Tracing substitutions in a minibinder against a gamma-glutamylcyclotransferase family protein

The target is a gamma-glutamylcyclotransferase family protein from Burkholderiales.

Target sequence: MRARSSGIAAWPKASTSRRNDAARCAAHRDHDMRDLLFVYGTLKQGFFNHHVNRGERVPGEFITRQRFPLVLISPRYLPWLVNAPGEGEHVVGELYRVDDDMLRAMDELERVGEAGWYERVGISVRALDDDEPEPLACHVYLGSRWRAEAEGIRLGPLPEYTRSHAELFLRSGPLTLG

Starting binder sequence: MSELERLVEELNEEEAREALRRVVEYLEENFSPELFEFLEEVLEELMEEKGITDPEEYTRESLKFMLWFIEEIPHQ

Computed backbone of the complex, before any changes:
Amino acid sequence: MRARSSGIAAWPKASTSRRNDAARCAAHRDHDMRDLLFVYGTLKQGFFNHHVNRGERVPGEFITRQRFPLVLISPRYLPWLVNAPGEGEHVVGELYRVDDDMLRAMDELERVGEAGWYERVGISVRALDDDEPEPLACHVYLGSRWRAEAEGIRLGPLPEYTRSHAELFLRSGPLTLG
Amino acid sequence: MSELERLVEELNEEEAREALRRVVEYLEENFSPELFEFLEEVLEELMEEKGITDPEEYTRESLKFMLWFIEEIPHQ
């Protein structure tokens, strides 16, 4: 039933603390610039994979300016943001300042480039409760509709992945399967 | 049963308690206190729903749940 290859969860890696040496500082290349990453699922603060999210959180909540289907897929109710702009809901999530090293690590974790897995794309978001919010360009991981349908969509589209949804994952384990 | 579940059932009572202690320590060191509290809350609800009250059974089922979580957490 599960189409995923290896399901082994990645352990947290040692800190990739950035060296503050003169040669890198003098370059002032991509190292000093930060990109923004919008997260909508288990990378959010208080969720299962937040411990691998080394970004600096931008305060508040953010919402996508385009609609996307946020669904929970079988069997463990994993959140999947489908690359089908214009469908689903405007999605609420969190925004993080990230650097190139973190984006590279996240691309590996999200299996970017593997058929049917995530792509990292640019989107626009805005602060959720700001009267005149400035749009912000950011990265997001979107997954294919084909993979979501192949795994089986159990819930959604949703406007937000919540702790109640995360509980569905925890209840899919051995105590409820027996 | 899963291979993990079978391995847990093969432990004696002392081994199971020690394994659980180590797994709890790992979770406390690698996950936020808020998330660990959430895991514990759901685990307690599941134990109550299943009627698991025997201390040795409770220990083994807790160990199975936590090892499953570590192995199967979402990869996003």
């Amino acid at each position: 039933m599960r189409a995923r290859s290896s399901g082994i969860a990645a352990w947290p890696k040692a800190s990739t603390s950035r060296r503050n040496d003169a040669a890198r500082c003098a370059a002032h290349r991509d190292h000093d610039m930060r990109d923004l990453l919008f997260v909508y699922g288990t990378l959010k603060q208080g969720f299962f994979n937040h411990h691998v999210n080394r970004g600096e959180r931008v305060p508040g909540e953010f919402i996508t300016r385009q609609r996307f289907p946020l669904v929970l897929i079988s069997p463990r109710y994993l959140p999947w943001l489908v690359n089908a702009p214009g469908e689903g809901e405007h999605v609420v999530g969190e925004l993080y300042r990230v650097d190139d090293d973190m984006l590279r690590a996240m691309d590996e974790l999200e299996r970017v480039g593997e058929a049917g897995w995530y792509e990292r794309v640019g989107i626009s978001v805005r602060a959720l409760d700001d009267d005149e919010p400035e749009p912000l360009a950011c990265h997001v991981y979107l997954g294919s509709r084909w993979r979501a349908e192949a795994e089986g969509i159990r819930l959604g589209p949703l406007p937000e992945y919540t702790r109640s949804h995360a509980e569905l994952f925890l209840r899919s384990g051995p105590l409820t399967l027996g | 049963m899963s291979e993990l579940e079978r391995l847990v059932e093969e432990l004696n009572e002392e081994e199971a308690r020690e394994a659980l202690r180590r797994v709890v320590e790992y979770l406390e060191e690698n996950f936020s206190p808020e998330l660990f509290e959430f895991l514990e809350e759901v685990l307690e609800e599941l134990m109550e729903e299943k009627g698991i009250t025997d201390p040795e059974e409770y220990t083994r089922e807790s160990l199975k749940f936590m090892l499953w979580f570590i192995e199967e957490i979402p990869h996003q």

All structures and outcomes here were computed, and none has been tested by experiment.

The first trial made the substitution Glu49→Arg in binder helix 3. Relative to the starting design, the initial baseline, the predicted interaction became much weaker. Glu49 had formed a salt bridge with target Arg171, whereas arginine put a positive charge beside it. Trading attraction for repulsion probably explained the loss.

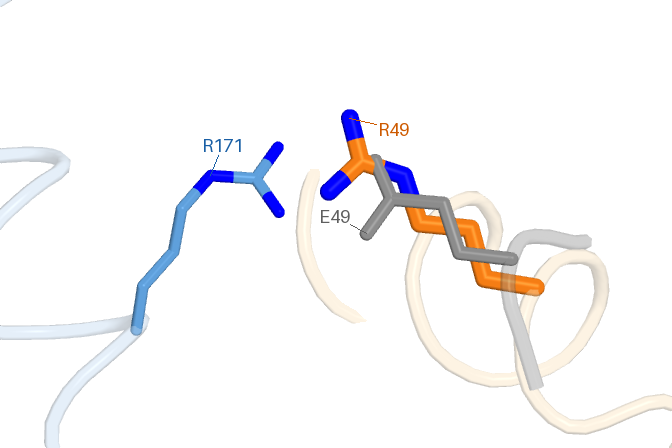
Glu49→Arg beside target Arg171, with the old side chain gray, the new one orange and target residues blue. Dashes in these pictures mark polar contacts in a single prediction; only those that persist from model to model count as bonds in the text.

The Glu34→Leu, Trp68→Gln and His75→Met variant was predicted to bind worse. In binder helix 4, Trp68 had covered target Phe169, Leu170, Gly173 and Pro174. Glutamine kept Gly173 and hydrogen-bonded to the target's Leu175 backbone, but left the others. Losing the broad ring may have outweighed this bond and the new backbone bonds at binder positions 34 and 75.

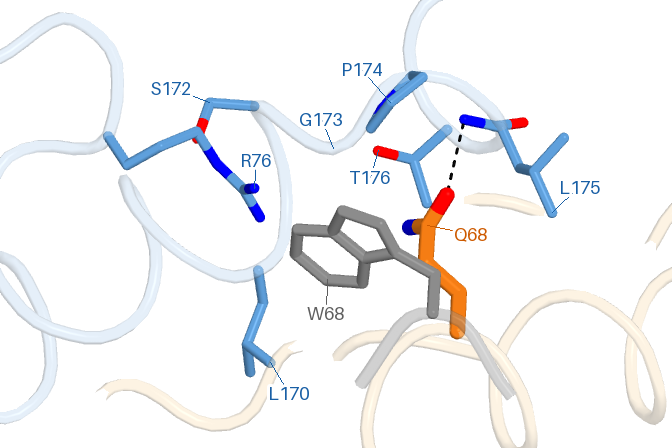
Trp68→Gln near target Leu170, Gly173, Pro174 and Leu175.

In models of the complex, Phe65→Val bound far less favorably than the baseline. The phenylalanine in helix 4 had rested against target Leu170, while valine met Leu175 instead. Valine is also hydrophobic, but was presumably too short to fill the same space.

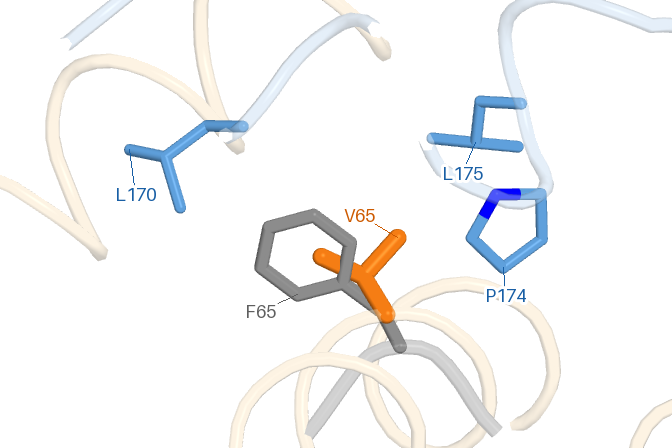
Phe65→Val with target Leu170, Pro174 and Leu175.

The Glu5→Met, Glu45→Asp and Glu72→Ala variant, modelled with the target, seemed no different as a binder. The shorter Asp45 lost a salt bridge to target Arg171. Ala72 lost one to target Arg76, but bonded to that residue through its backbone and touched target Phe169. Either these bridges mattered little or the changes offset one another.

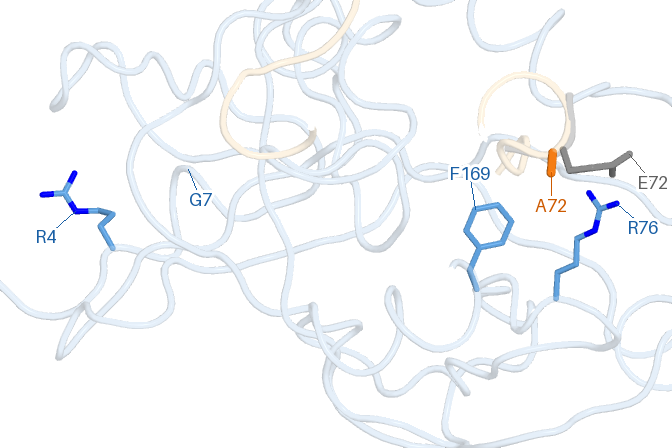
Glu72→Ala near target Arg76 and Phe169.

Relative to the baseline, Lys50→Arg, Ile73→Ala and His75→Lys left the predicted interaction about as strong. Binder Ala73 settled against target Phe169, while Lys75 came near the like-charged target Arg76, and Arg50 stayed peripheral. A small gain and a small penalty may have cancelled.

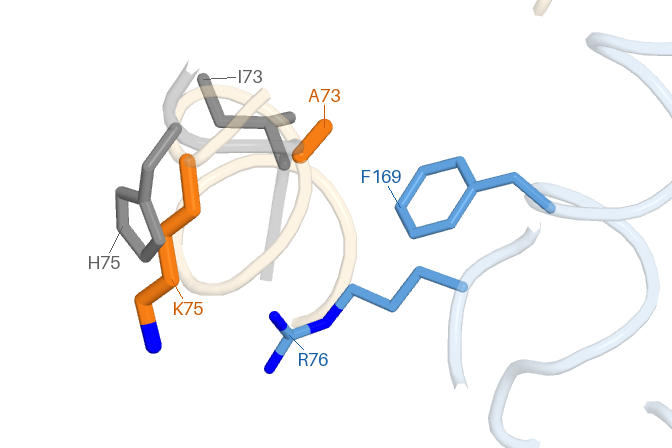
His75→Lys and Ile73→Ala near target Arg76 and Phe169, with the old binder laid onto the new pose.

The Val24→Ala, Met66→Phe and His75→Lys variant was predicted to bind better, and became the baseline. Binder positions 24 and 66 had no lasting target contact before or after, and Lys75, like the histidine, only grazed the surface. Binder Trp68 gained contact with target Arg76, but the contacts offered no clear explanation, and no single substitution could be credited.

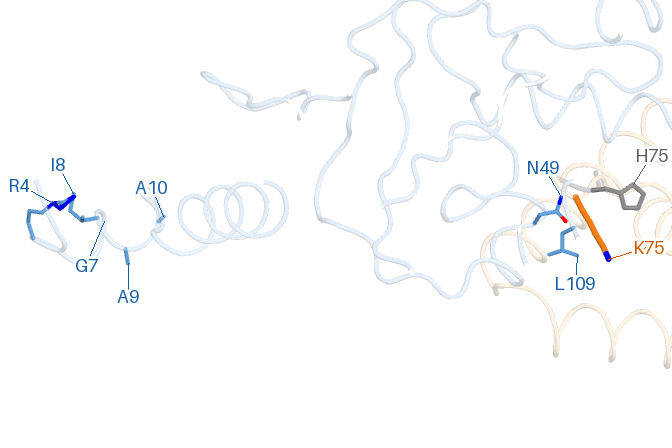
His75→Lys near target Arg4, Asn49 and Leu109.

With Phe31→Tyr, Glu49→Ile and Phe65→Leu, modelled binding was far less favorable. The complex could not be placed reliably, so the new contacts were unknown. The original residues had engaged target His51, Arg171 and the Leu170/Leu175 pair, respectively, and positions 49 and 65 had each already proved sensitive alone.

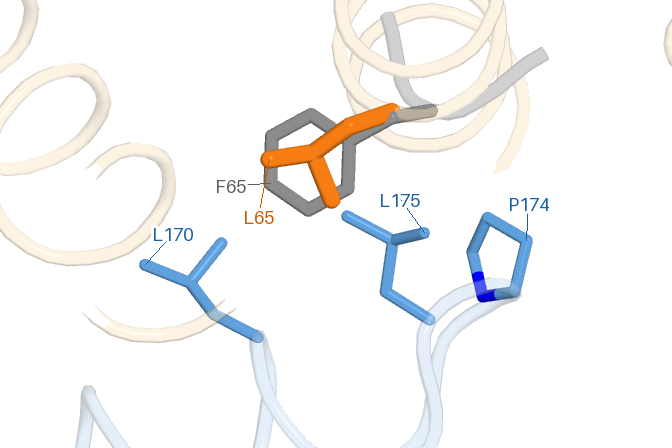
Phe65→Leu with target Leu170, Pro174 and Leu175.

The Phe38→Met, Phe65→Leu and Lys75→Arg variant appeared a much weaker binder in the model. In helix 3, Met38 retained the ring's neighbors, target Phe48, Arg163, Ala166, Glu167 and Leu170. Leu65, however, only brushed target Leu170 and no longer lay against Leu175, while Arg75 made no stable contact. This again suggested a need for bulk at 65, although methionine may also have fitted less snugly.

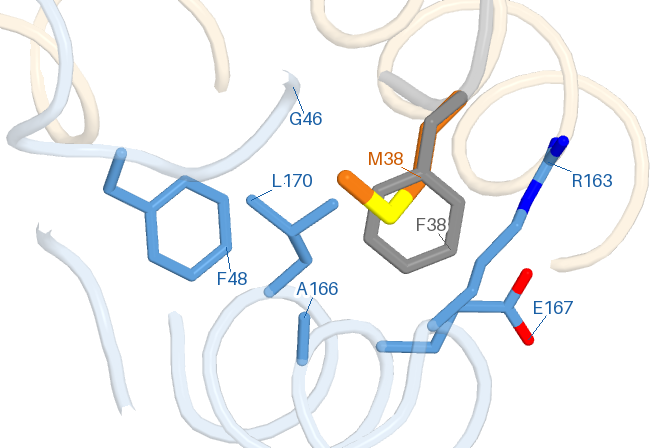
Phe38→Met among target Phe48, Arg163, Ala166, Glu167 and Leu170, with the old binder laid onto the new pose.

Compared with the baseline, Phe31→Ile, Leu39→Ala and Leu43→Met weakened the predicted interaction. Binder Ile31 lost the contact that phenylalanine had made with target His51. Ala39 still met target Leu170, though with less side chain to bury, and Met43 remained marginal. Reduced hydrophobic coverage was a plausible cause.

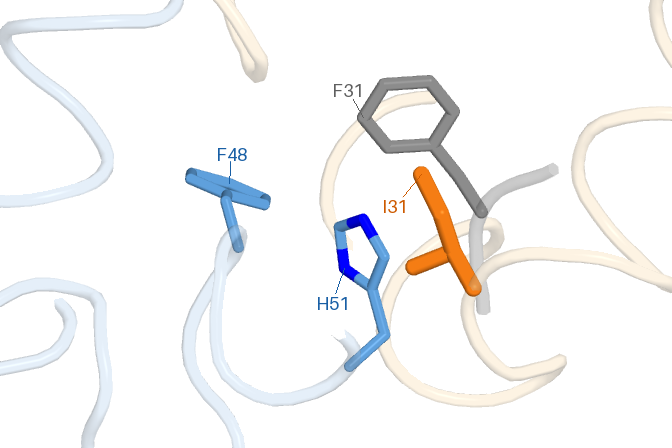
Phe31→Ile near target Phe48 and His51.

The Leu35→Arg variant was expected to bind much worse. Leucine in helix 3 had leaned on target Phe48. Arginine also reached target Gly46 and Phe47 and hydrogen-bonded to the Phe47 backbone. Extra contacts can mislead: stripping water from a charged group beside aromatic rings may have cost more than the bond repaid.

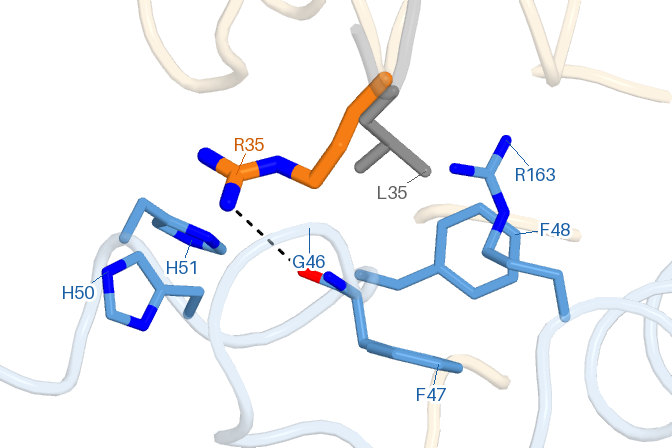
Leu35→Arg beside target Gly46, Phe47 and Phe48.

In the computed complex, Ile73→Leu bound about as favorably as the baseline, which was kept. Isoleucine in helix 4 had touched target Phe48 and Phe169. Leucine held only Phe48, but binder Pro74 now met that ring too, perhaps compensating.

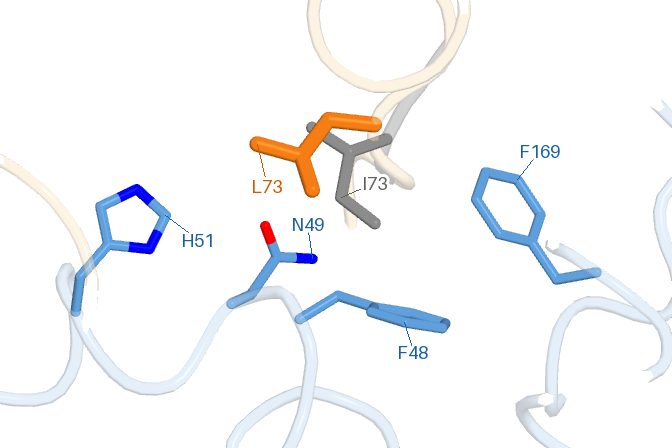
Ile73→Leu near target Phe48 and Phe169.

The Leu39→Lys, Leu43→Thr and Lys75→Asn variant looked a far weaker binder when modelled, and had no dependable placement on the target. Binder Leu39 had lain against target Leu170, whereas the other positions had been peripheral. A charge at this hydrophobic contact was the likeliest culprit, though it was not tested alone.

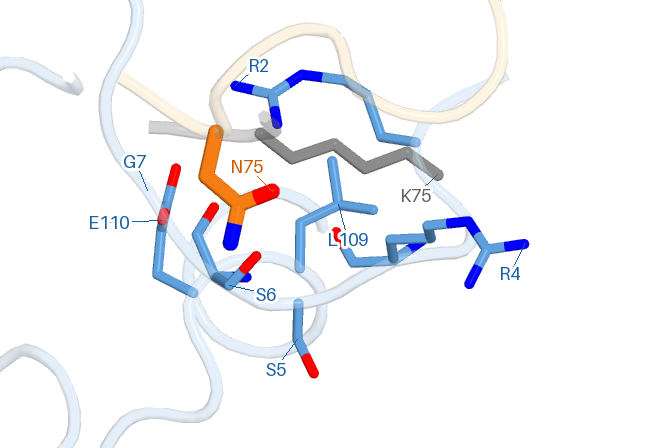
Lys75→Asn near target Arg4, Leu109 and Glu110.

Relative to the baseline, Phe65→Ile, Trp68→Tyr and Lys75→Phe made the predicted interaction much weaker. Again the binding geometry was too uncertain to read. Binder Phe65 and Trp68 had together covered much of the target stretch from Phe169 to Leu175, so shrinking both may have undermined that patch.

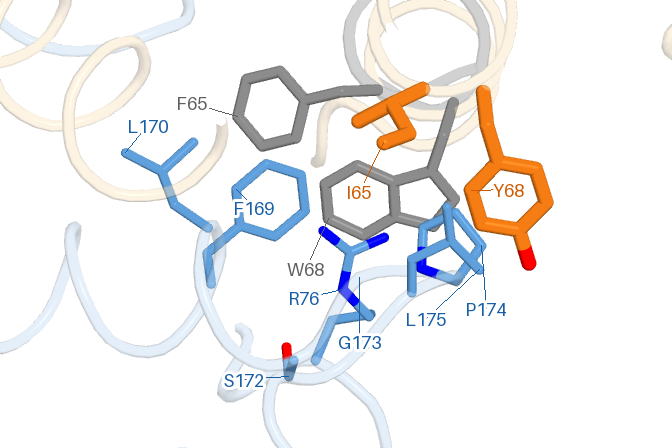
Trp68→Tyr and Phe65→Ile along target Phe169, Leu170, Pro174 and Leu175.

The Glu49→Gln variant was predicted to bind worse. Glutamine has nearly the shape of glutamate but no charge, and the salt bridge with target Arg171 faded to a glancing contact. The loss was milder than with arginine, suggesting that negative charge suited this position best, neutral less and positive least.

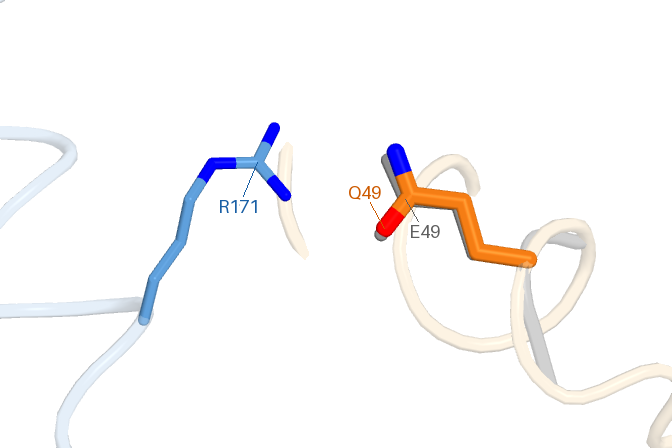
Glu49→Gln beside target Arg171, with the old binder laid onto the new pose.

In the modelled complex, Leu39→Tyr bound about as well as the baseline and was not retained. Tyrosine kept target Leu170 and added Phe48, but the binder shifted, and its Phe31 left target His51. The larger ring apparently rearranged the interface without improving it.

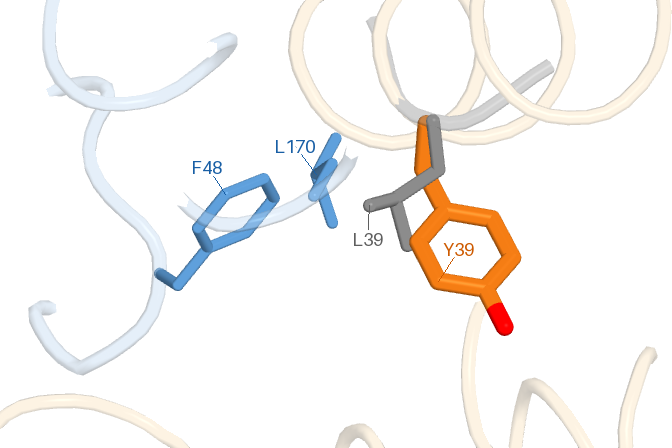
Leu39→Tyr with target Phe48 and Leu170.

The Gln76→Arg variant, modelled with the target, appeared a stronger binder and became the baseline. At the binder's C terminus, glutamine had hydrogen-bonded to target Tyr118 and, through the backbone, to Glu110. Arginine formed a salt bridge with Glu110 and lay against target Trp117. Its long, positive side chain probably suited this pairing of an acid and an aromatic ring.

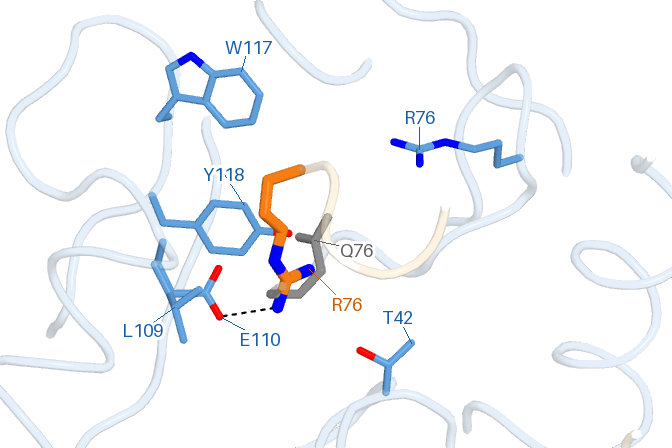
Gln76→Arg near target Glu110, Trp117 and Tyr118, with the old binder laid onto the new pose.

Arg21→Met, Leu35→Ile and Lys50→Asn together strengthened the predicted interaction, and all were carried forward. Binder Ile35 extended its contact from target Phe48 to Gly46 and Phe47, as arginine had, but without a charge. Asn50 hydrogen-bonded to the backbone of target Leu175, which lysine had rested against, while position 21 stayed off the interface. Binder Glu41 also gained a salt bridge with target Arg163. The individual contributions could not be separated.

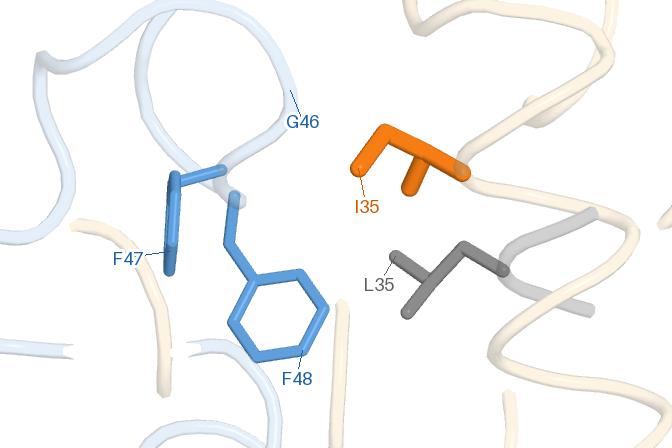
Leu35→Ile beside target Gly46, Phe47 and Phe48.

The Phe31→Met, Ile35→Tyr and Phe38→Met variant was predicted to bind much worse. The binder shifted: its position 31 moved from target His51 to Phe48, Tyr35 lost target Gly46, and Met38 lost target Phe48 and Leu170. Reshaping these neighboring side chains together probably spoiled the fit around Phe48.

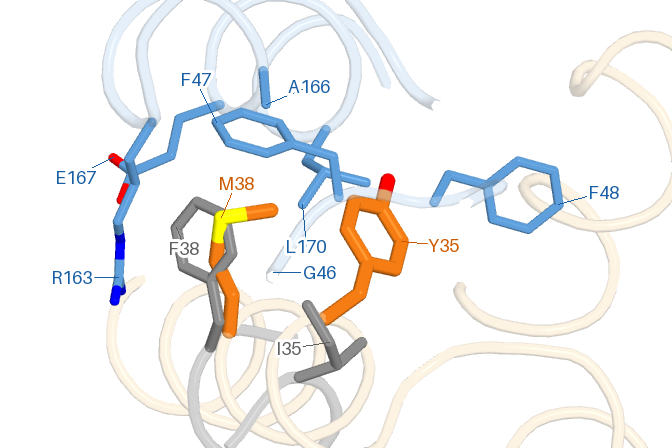
Phe38→Met and Ile35→Tyr near target Phe47, Phe48, Arg163 and Leu170.

The best design overall carried Arg21→Met, Val24→Ala, Leu35→Ile, Lys50→Asn, Met66→Phe, His75→Lys and Gln76→Arg. It had a confidently modelled interface and was predicted to bind far better than the starting design.

Final binder sequence: MSELERLVEELNEEEAREALMRVAEYLEENFSPEIFEFLEEVLEELMEENGITDPEEYTRESLKFFLWFIEEIPKR

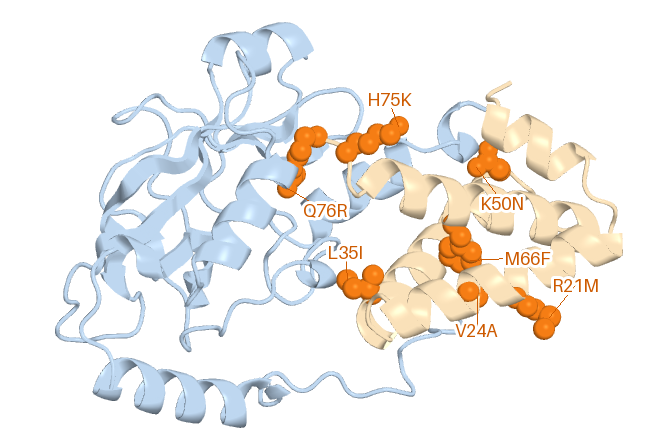
The final complex, with the target pale blue, the binder pale orange and side chains that differ from the start as orange spheres.

The predictions favor a binder that covers target Phe48, Phe169 and Leu170 with well-fitted hydrophobic side chains. That means phenylalanine at binder position 65, a branched hydrophobic residue at 35, leucine or tyrosine at 39, and isoleucine or leucine at 73. Binder Phe31, Phe38 and Trp68 also seem worth keeping, though they were only changed in combinations, and Phe69 contributes to this core but was never varied.

Around the core, the predictions favor glutamate at binder position 49 facing target Arg171, and arginine at binder position 76 facing target Glu110 and Trp117. Asparagine at binder position 50, bonding to the target's Leu175 backbone, has less direct support. They argue against shrinking the binder's core aromatic residues, neutralizing or reversing its charge at 49, and placing a positive charge at 35 or, less certainly, 39.